The target was a PqqD family protein from Hyphomicrobiales.

Target sequence: MDSAARIRQANNQVSCDLDEETVILHLENSLYYGTDRVGACIWEALRRPARIDDICAAVMERFEVDEDRCRADVAKFLDRLRAAGLLDVIA

Starting antibody Fv, numbered sequentially along each chain: VH: QVQLQESGPGLVKPSETLSLTCAVSGYSGNPIFLGGWIRQPPGKGLEWIGSILGRSITTYNPSLKSRVTISVDTSKNQFSLKLSSVTAADTAVYYCAGISLSSFSLKNWGQGTLVTVSS VL: QSVLTQPPSVSAAPGQKVTISCSGSSSLTDKDGVSWYQQLPGTAPKRLIYDNYLRSSGIPDRFSGSKSGTSATLGITGLQTGDEADYYCGTSDSSDNIVFGGGTKLEIK

Here is the predicted structure of the unmutated complex.
Amino acid sequence: MDSAARIRQANNQVSCDLDEETVILHLENSLYYGTDRVGACIWEALRRPARIDDICAAVMERFEVDEDRCRADVAKFLDRLRAAGLLDVIA
Amino acid sequence: QVQLQESGPGLVKPSETLSLTCAVSGYSGNPIFLGGWIRQPPGKGLEWIGSILGRSITTYNPSLKSRVTISVDTSKNQFSLKLSSVTAADTAVYYCAGISLSSFSLKNWGQGTLVTVSS
Amino acid sequence: QSVLTQPPSVSAAPGQKVTISCSGSSSLTDKDGVSWYQQLPGTAPKRLIYDNYLRSSGIPDRFSGSKSGTSATLGITGLQTGDEADYYCGTSDSSDNIVFGGGTKLEIK
Repeated sequence: MDSAARIRQANNQVSCDLDEETVILHLENSLYYGTDRVGACIWEALRRPARIDDICAAVMERFEVDEDRCRADVAKFLDRLRAAGLLDVIA
Repeated sequence: QVQLQESGPGLVKPSETLSLTCAVSGYSGNPIFLGGWIRQPPGKGLEWIGSILGRSITTYNPSLKSRVTISVDTSKNQFSLKLSSVTAADTAVYYCAGISLSSFSLKNWGQGTLVTVSS
Repeated sequence: QSVLTQPPSVSAAPGQKVTISCSGSSSLTDKDGVSWYQQLPGTAPKRLIYDNYLRSSGIPDRFSGSKSGTSATLGITGLQTGDEADYYCGTSDSSDNIVFGGGTKLEIK
């Protein structure tokens, strides 16, 4: 994913938080997606358009992780969200 | 408080198809969570069978791939496993489990159902 | 094809501490974090730990996870007889296949 791209939560979903975890319902396919604490942090950062750097900053504020590991983990989760149809990419 | 429950026949004849469904309780409407199937032969370890990661994204254990189908029917709210051409080696407790999209770990496990393959 | 290796058994007395190891290749253990599952006799597995270190909701802090290099470790302190179980580590490979270790039987004497 291009590091300059802005990304946000797709429109066709609803989500709620439970115990610092997030459950996401995709409204078109009716599948529920569960996340854990780090995924919930990333998902919250995507409520508004964000770049990967912004998302990593939010994660590193809450979790003890170095920048290179954080970027790898964020990129991996974003790819999974995109494959699930849960991301919008904005130019 | 997501609770999962496997259902299906406990006895299957050799060469036939093992067929199980997974149901979710604790939420209205019987939602379908992305998840996987795992089995455990008596006295042995856990073996992952396959997972549904999206409507058209399914991964299967390569050793079982030729015989396994995992599917979601959103009109019936059903998450299902089919394993064809079974032998006695397929006798196991079968579990469904929810997958965390972020950690890719198995968050919530069903109680399991024993399927015996016998004549 | 990827393998996670665990000792087949460990034992300790009530109140003591035990560790259970899980080792694999760097390509396996470096992509996703290691998770740990407890299987009490006659029951389904329950996730204890995910992402190497993080406890699932409701898991007491006497259960802990760590990772050094390609080896992950589950630590259990203040052992209770109810901790007697099989313990499995797990992770995902580069193709999103889930891989389990062979399991470790914890005996409390």

All structures were computer models, and every effect on binding was predicted from them, not measured.

## Step 1: Heavy-chain Ser100 and light-chain Leu54

Mutating heavy-chain serine 100 to histidine and light-chain leucine 54 to glutamate made predicted binding much weaker. Ser100, in CDR-H3, had hydrogen-bonded to target Asp36, while Leu54 only grazed target Arg37 and Val38. Histidine may have been too bulky, but the variant could not be placed reliably, and the starting design remained the parent sequence.

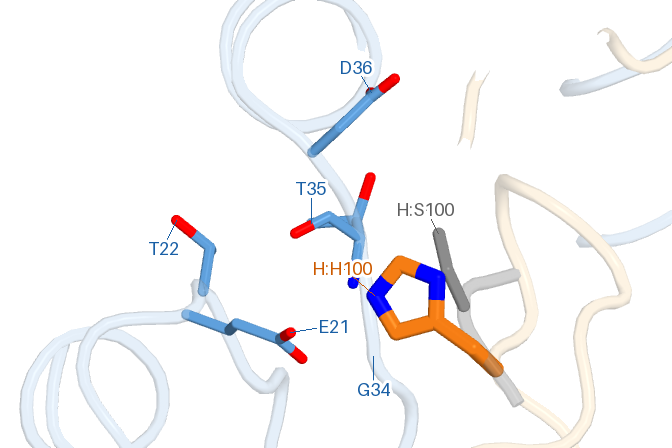
Heavy-chain serine 100 to histidine near target Glu21, Thr35 and Asp36, with the old side chain gray, the new one orange and target residues blue. Dashes in these pictures mark polar contacts in a single prediction; the description keeps to bonds found in a majority of the models.

## Step 2: Heavy-chain Ile99 and Ser103

With heavy-chain isoleucine 99 to arginine and serine 103 to glutamate, the design was expected to be a far weaker binder. No dependable complex emerged. Ile99 had scarcely reached target Gly34, but Ser103 had hydrogen-bonded to target Asp36, which a glutamate would probably repel.

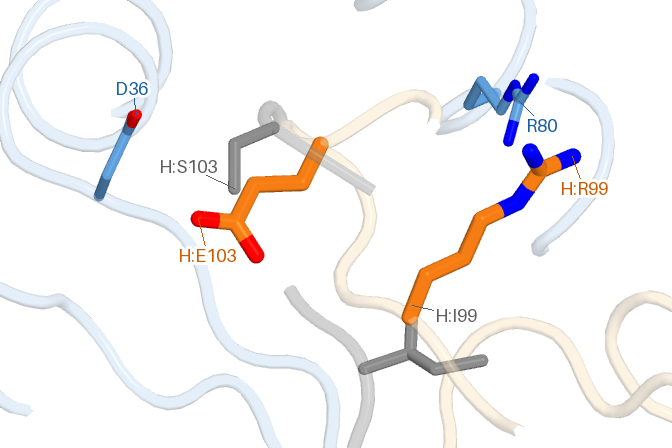
Heavy-chain isoleucine 99 to arginine and serine 103 to glutamate, with target Asp36 and Arg80.

## Step 3: Heavy-chain Ile32 and Phe33

The modelled interaction got weaker when heavy-chain isoleucine 32 to threonine was combined with phenylalanine 33 to tyrosine. In CDR-H1, Thr32 kept the contact with target Leu31 and the backbone hydrogen bond to target Tyr32, adding another to target Ser30. Tyr33 still lay against target Tyr32 but lost target Val23. Reduced hydrophobic contact may have outweighed the added bond.

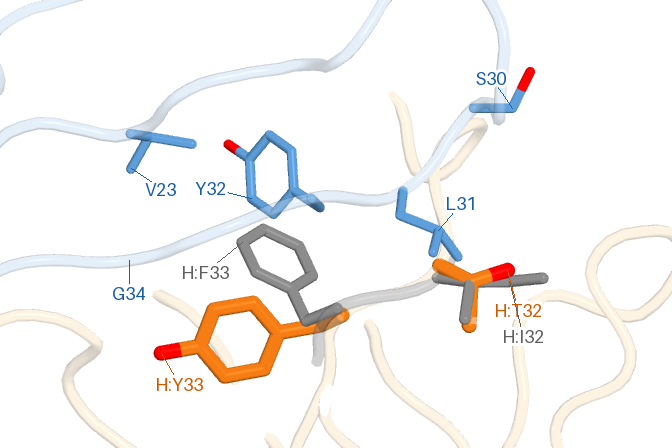
Heavy-chain isoleucine 32 to threonine and phenylalanine 33 to tyrosine, with target Val23, Ser30, Leu31 and Tyr32.

## Step 4: Heavy-chain Ile32 and Ser100

Heavy-chain isoleucine 32 to tryptophan, together with serine 100 to lysine, gave much weaker predicted binding. The binding arrangement became uncertain. Lysine could in principle pair with target Asp36, but either larger side chain may have crowded the target strand that Ile32 had bonded to.

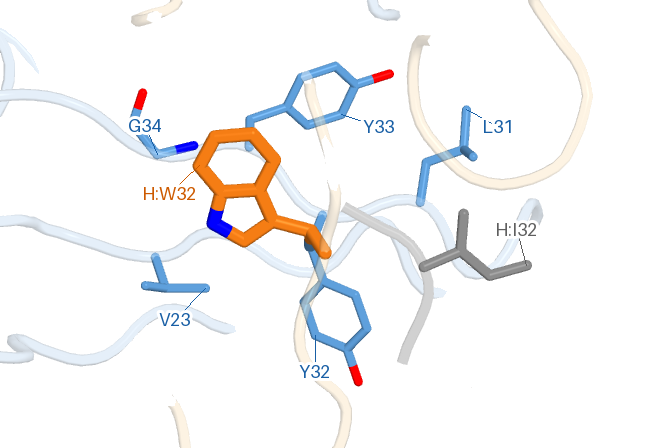
Heavy-chain isoleucine 32 to tryptophan, with target Val23, Leu31, Tyr32 and Tyr33.

## Step 5: Heavy-chain Phe33 and light-chain Lys31

Mutating heavy-chain phenylalanine 33 to leucine and light-chain lysine 31 to aspartate produced a design expected to be a stronger binder, which became the parent sequence. Leu33 only brushed the target strand, giving up the ring's packing against Val23 and Tyr32. Asp31, in CDR-L1, lost a backbone hydrogen bond to target Lys76 but removed a positive charge near target Arg80.

Elsewhere, heavy-chain Tyr27 reached target Leu18, heavy-chain Leu53 hydrogen-bonded to target Tyr33, and heavy-chain Ser100 met target Thr35. The loops may have settled more closely, though neither mutation could be credited alone.

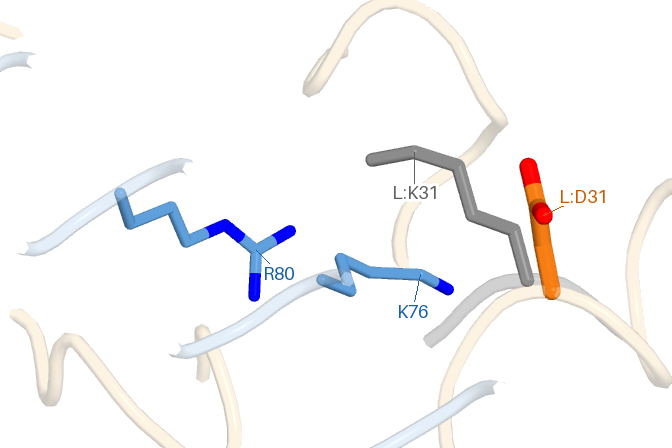
Light-chain lysine 31 to aspartate, with target Lys76 and Arg80.

## Step 6: Heavy-chain Asn30

Predicted binding was essentially unchanged by heavy-chain asparagine 30 to valine. Neither side chain held a lasting contact with the target. Some contacts elsewhere lapsed without evident cost, including the backbone bond from heavy-chain Ile32 to target Tyr32. The parent sequence was retained.

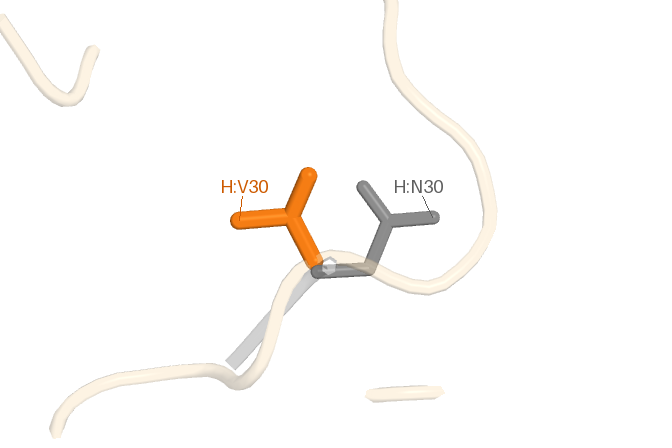
Heavy-chain asparagine 30 to valine, with no target residue near enough to draw.

## Step 7: Heavy-chain Ser103 and Phe104

The modelled interaction got much weaker with heavy-chain serine 103 to phenylalanine and phenylalanine 104 to methionine. Met104 preserved the packing against target Arg80. Phe103 lay against target Asp36, Val38 and Asp73 but could not supply serine's hydrogen bond. Although heavy-chain Ser102 gained a bond to Asp36, a nonpolar ring among carboxylates was a plausible cost.

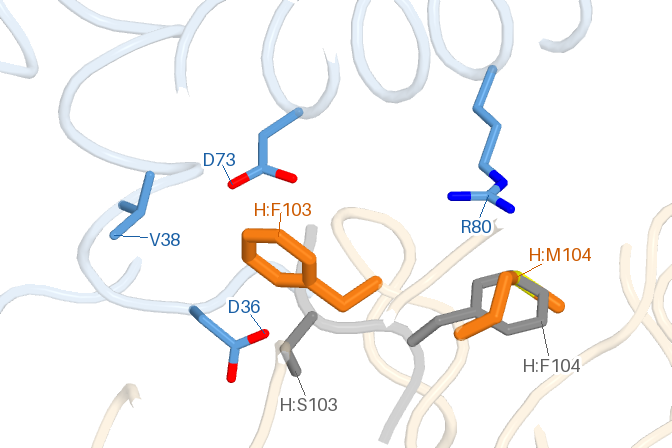
Heavy-chain serine 103 to phenylalanine and phenylalanine 104 to methionine, with target Asp36, Val38, Asp73 and Arg80.

## Step 8: Heavy-chain Arg55 and light-chain Asn52

Heavy-chain arginine 55 to leucine and light-chain asparagine 52 to aspartate together made predicted binding stronger. In CDR-H2, Leu55 settled against target Asn29 and Leu31, which arginine had only skimmed. In CDR-L2, Asp52 formed a salt bridge with target Arg69, where asparagine had made no stable contact. Either gain could have contributed, and both mutations entered the parent sequence.

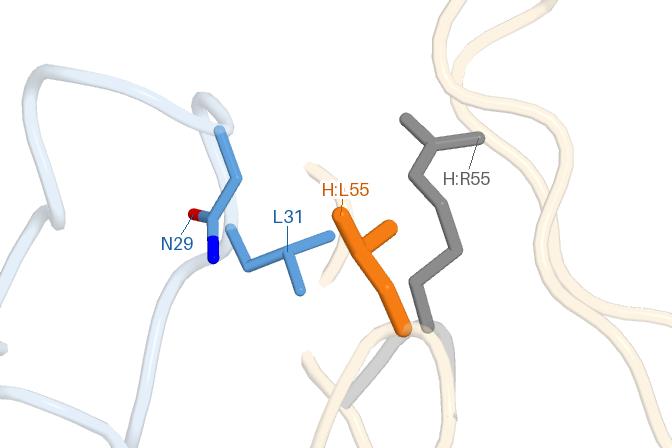
Heavy-chain arginine 55 to leucine, with target Asn29 and Leu31.

## Step 9: Heavy-chain Leu101

Heavy-chain leucine 101 to threonine alone gave a design expected to be a much weaker binder. Leu101 had rested between target Tyr33 and Phe77, with its backbone bonded to target Gly34 and Arg80. The antibody now bound differently, placing Thr101 by target Glu21, Thr22 and Asp36. A short, polar side chain apparently could not anchor the loop at the aromatic site.

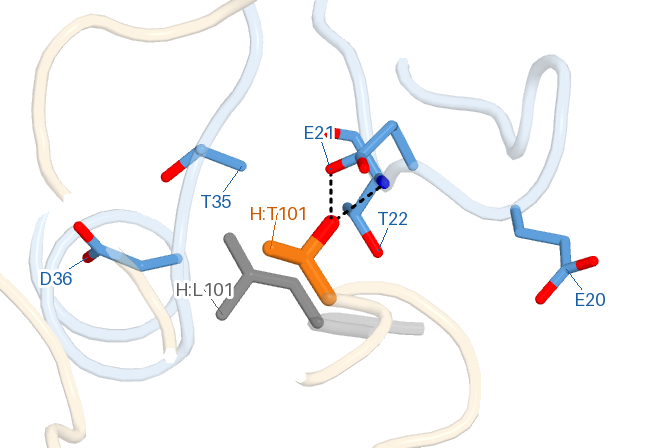
Heavy-chain leucine 101 to threonine, with the old binder overlaid on the new pose near target Glu21, Thr22 and Asp36.

## Step 10: Heavy-chain Leu33 and Ser105

Predicted binding was far weaker after heavy-chain leucine 33 to isoleucine and serine 105 to tyrosine. Tyr105 gained packing and a hydrogen bond with target Asp36, which serine had hardly reached. However, Ile33 loosened from target Tyr32, heavy-chain Leu34 lost its backbone bond to that residue, and heavy-chain Ile57 left target Ala83. Either branching at 33 or bulk at 105 may have displaced the loops.

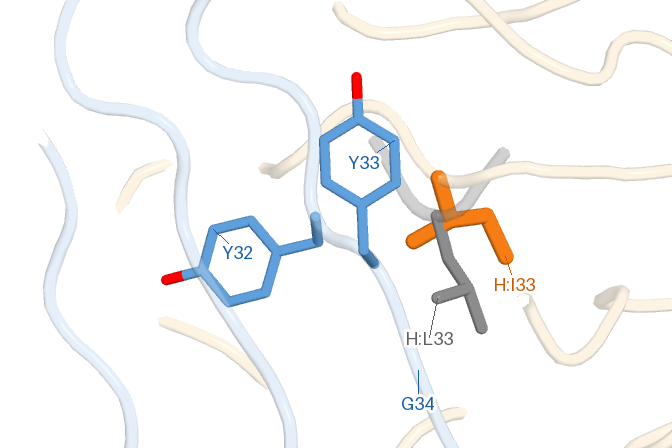
Heavy-chain leucine 33 to isoleucine, with target Tyr32, Tyr33 and Gly34.

## Step 11: Heavy-chain Ser102 and light-chain Asp96

Combining heavy-chain serine 102 to glycine with light-chain aspartate 96 to histidine made the modelled interaction much weaker. No reliable placement was found. The pair removed a hydroxyl bonded to the backbone of target Asp36, a contact with target Phe77 and a salt bridge to target Arg80. Their separate costs remained unknown.

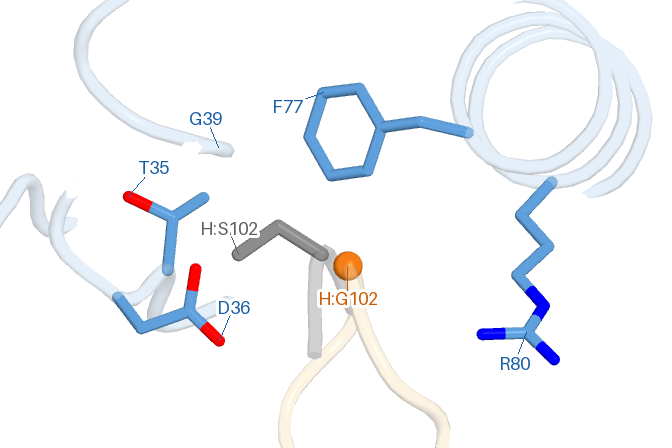
Heavy-chain serine 102 to glycine, with target Asp36, Phe77 and Arg80.

## Step 12: Heavy-chain Leu33

With heavy-chain leucine 33 to glycine, the design was expected to be a stronger binder, and it became the parent sequence. Leucine had leaned on target Tyr32, whereas glycine formed a backbone hydrogen bond with it, as heavy-chain Ile32 lost its own. Heavy-chain Pro31 shifted onto target Leu31, and heavy-chain Asn30 now touched target Leu25 and bonded to the backbone of target Ser30. Glycine's small size and flexibility probably let CDR-H1 realign along the strand.

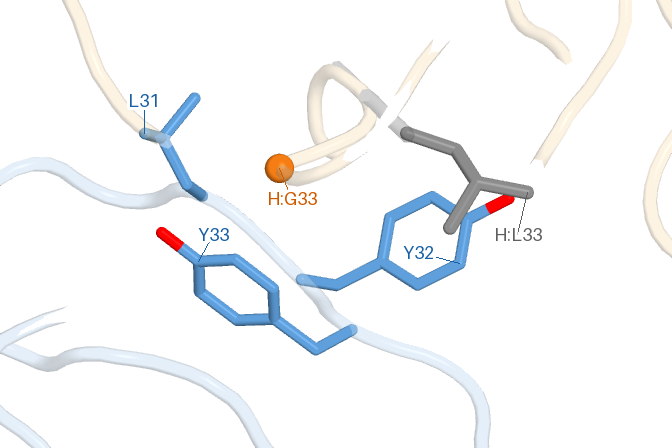
Heavy-chain leucine 33 to glycine, with the old binder overlaid on the new pose beside target Leu31, Tyr32 and Tyr33.

## Step 13: Heavy-chain Ser100 and Leu101

Heavy-chain serine 100 to glycine and leucine 101 to lysine left predicted binding much weaker. The complex could not be modelled with confidence. Glycine removed the hydroxyl bonded to target Asp36, and lysine put a charge where leucine had nestled among target Tyr33, Phe77, Arg80 and Leu81, a site probably ill suited to it.

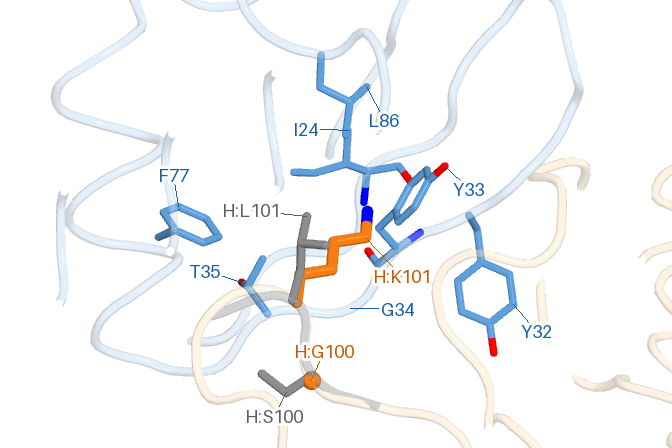
Heavy-chain serine 100 to glycine and leucine 101 to lysine, with the variant overlaid on the earlier pose near target Tyr33, Gly34 and Phe77.

## Step 14: Light-chain Asp31 and Asn97

The modelled interaction stayed about the same with light-chain aspartate 31 to lysine and asparagine 97 to arginine. Asp31 had made only glancing contacts, the restored lysine bonded through its backbone to target Arg69, and neither residue at 97 engaged the target. Charge at 31 therefore seemed to matter little here, and the parent sequence stood.

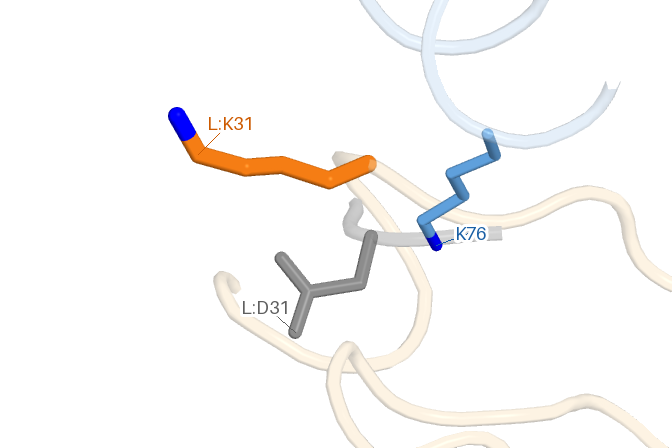
Light-chain aspartate 31 to lysine, with target Lys76.

## Step 15: Heavy-chain Pro31

Heavy-chain proline 31 to isoleucine made no appreciable difference to predicted binding. Isoleucine kept the contacts with target Leu31 and Tyr32 and added a backbone hydrogen bond to target Ser30, while heavy-chain Asn30 lost its bond there. The exchange may have balanced out, and proline was kept.

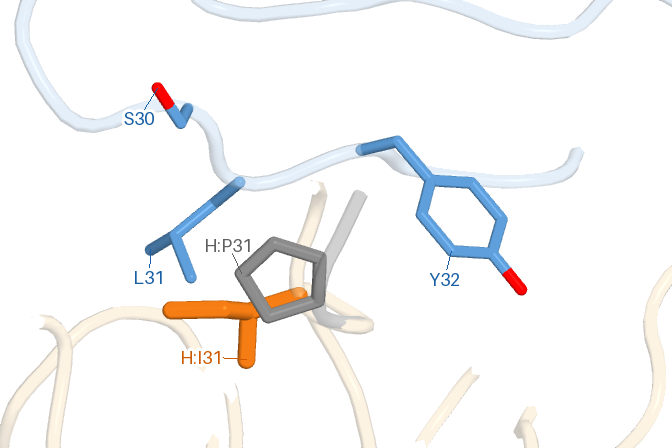
Heavy-chain proline 31 to isoleucine, with target Ser30, Leu31 and Tyr32.

## The resulting design and the target's preferences

The best design came from step 12, carrying heavy-chain Gly33 and Leu55 and light-chain Asp31 and Asp52. Its interface was modelled with confidence, and it was expected to be a much stronger binder than the starting design.

Final sequence: VH: QVQLQESGPGLVKPSETLSLTCAVSGYSGNPIGLGGWIRQPPGKGLEWIGSILGLSITTYNPSLKSRVTISVDTSKNQFSLKLSSVTAADTAVYYCAGISLSSFSLKNWGQGTLVTVSS VL: QSVLTQPPSVSAAPGQKVTISCSGSSSLTDDDGVSWYQQLPGTAPKRLIYDDYLRSSGIPDRFSGSKSGTSATLGITGLQTGDEADYYCGTSDSSDNIVFGGGTKLEIK

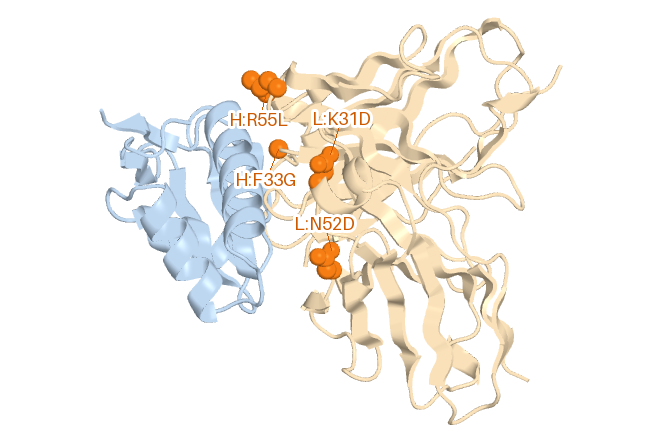
The final complex, with the target pale blue, the binder pale orange and side chains differing from the start as orange spheres.

The predictions favored a hydrophobic anchor at heavy-chain 101, with leucine against target Tyr33, Phe77 and Leu81. Around it, they favored small hydroxyl side chains at heavy-chain 100, 102 and 103, bonding to target Asp36, although these were only tested in paired mutations. Along the target strand from Ser30 to Gly34, they favored backbone pairing, aided by glycine at heavy-chain 33, with nonpolar heavy-chain 31 and 55 covering target Leu31. Acidic residues at light-chain 32, 52 and 96 complemented target Lys76, Arg69 and Arg80, respectively.

The changes to avoid, by these predictions, were a polar or charged residue at the anchor, bulky or acidic replacements for the serines around target Asp36, and probably any crowding that pulled CDR-H1 away from the target strand.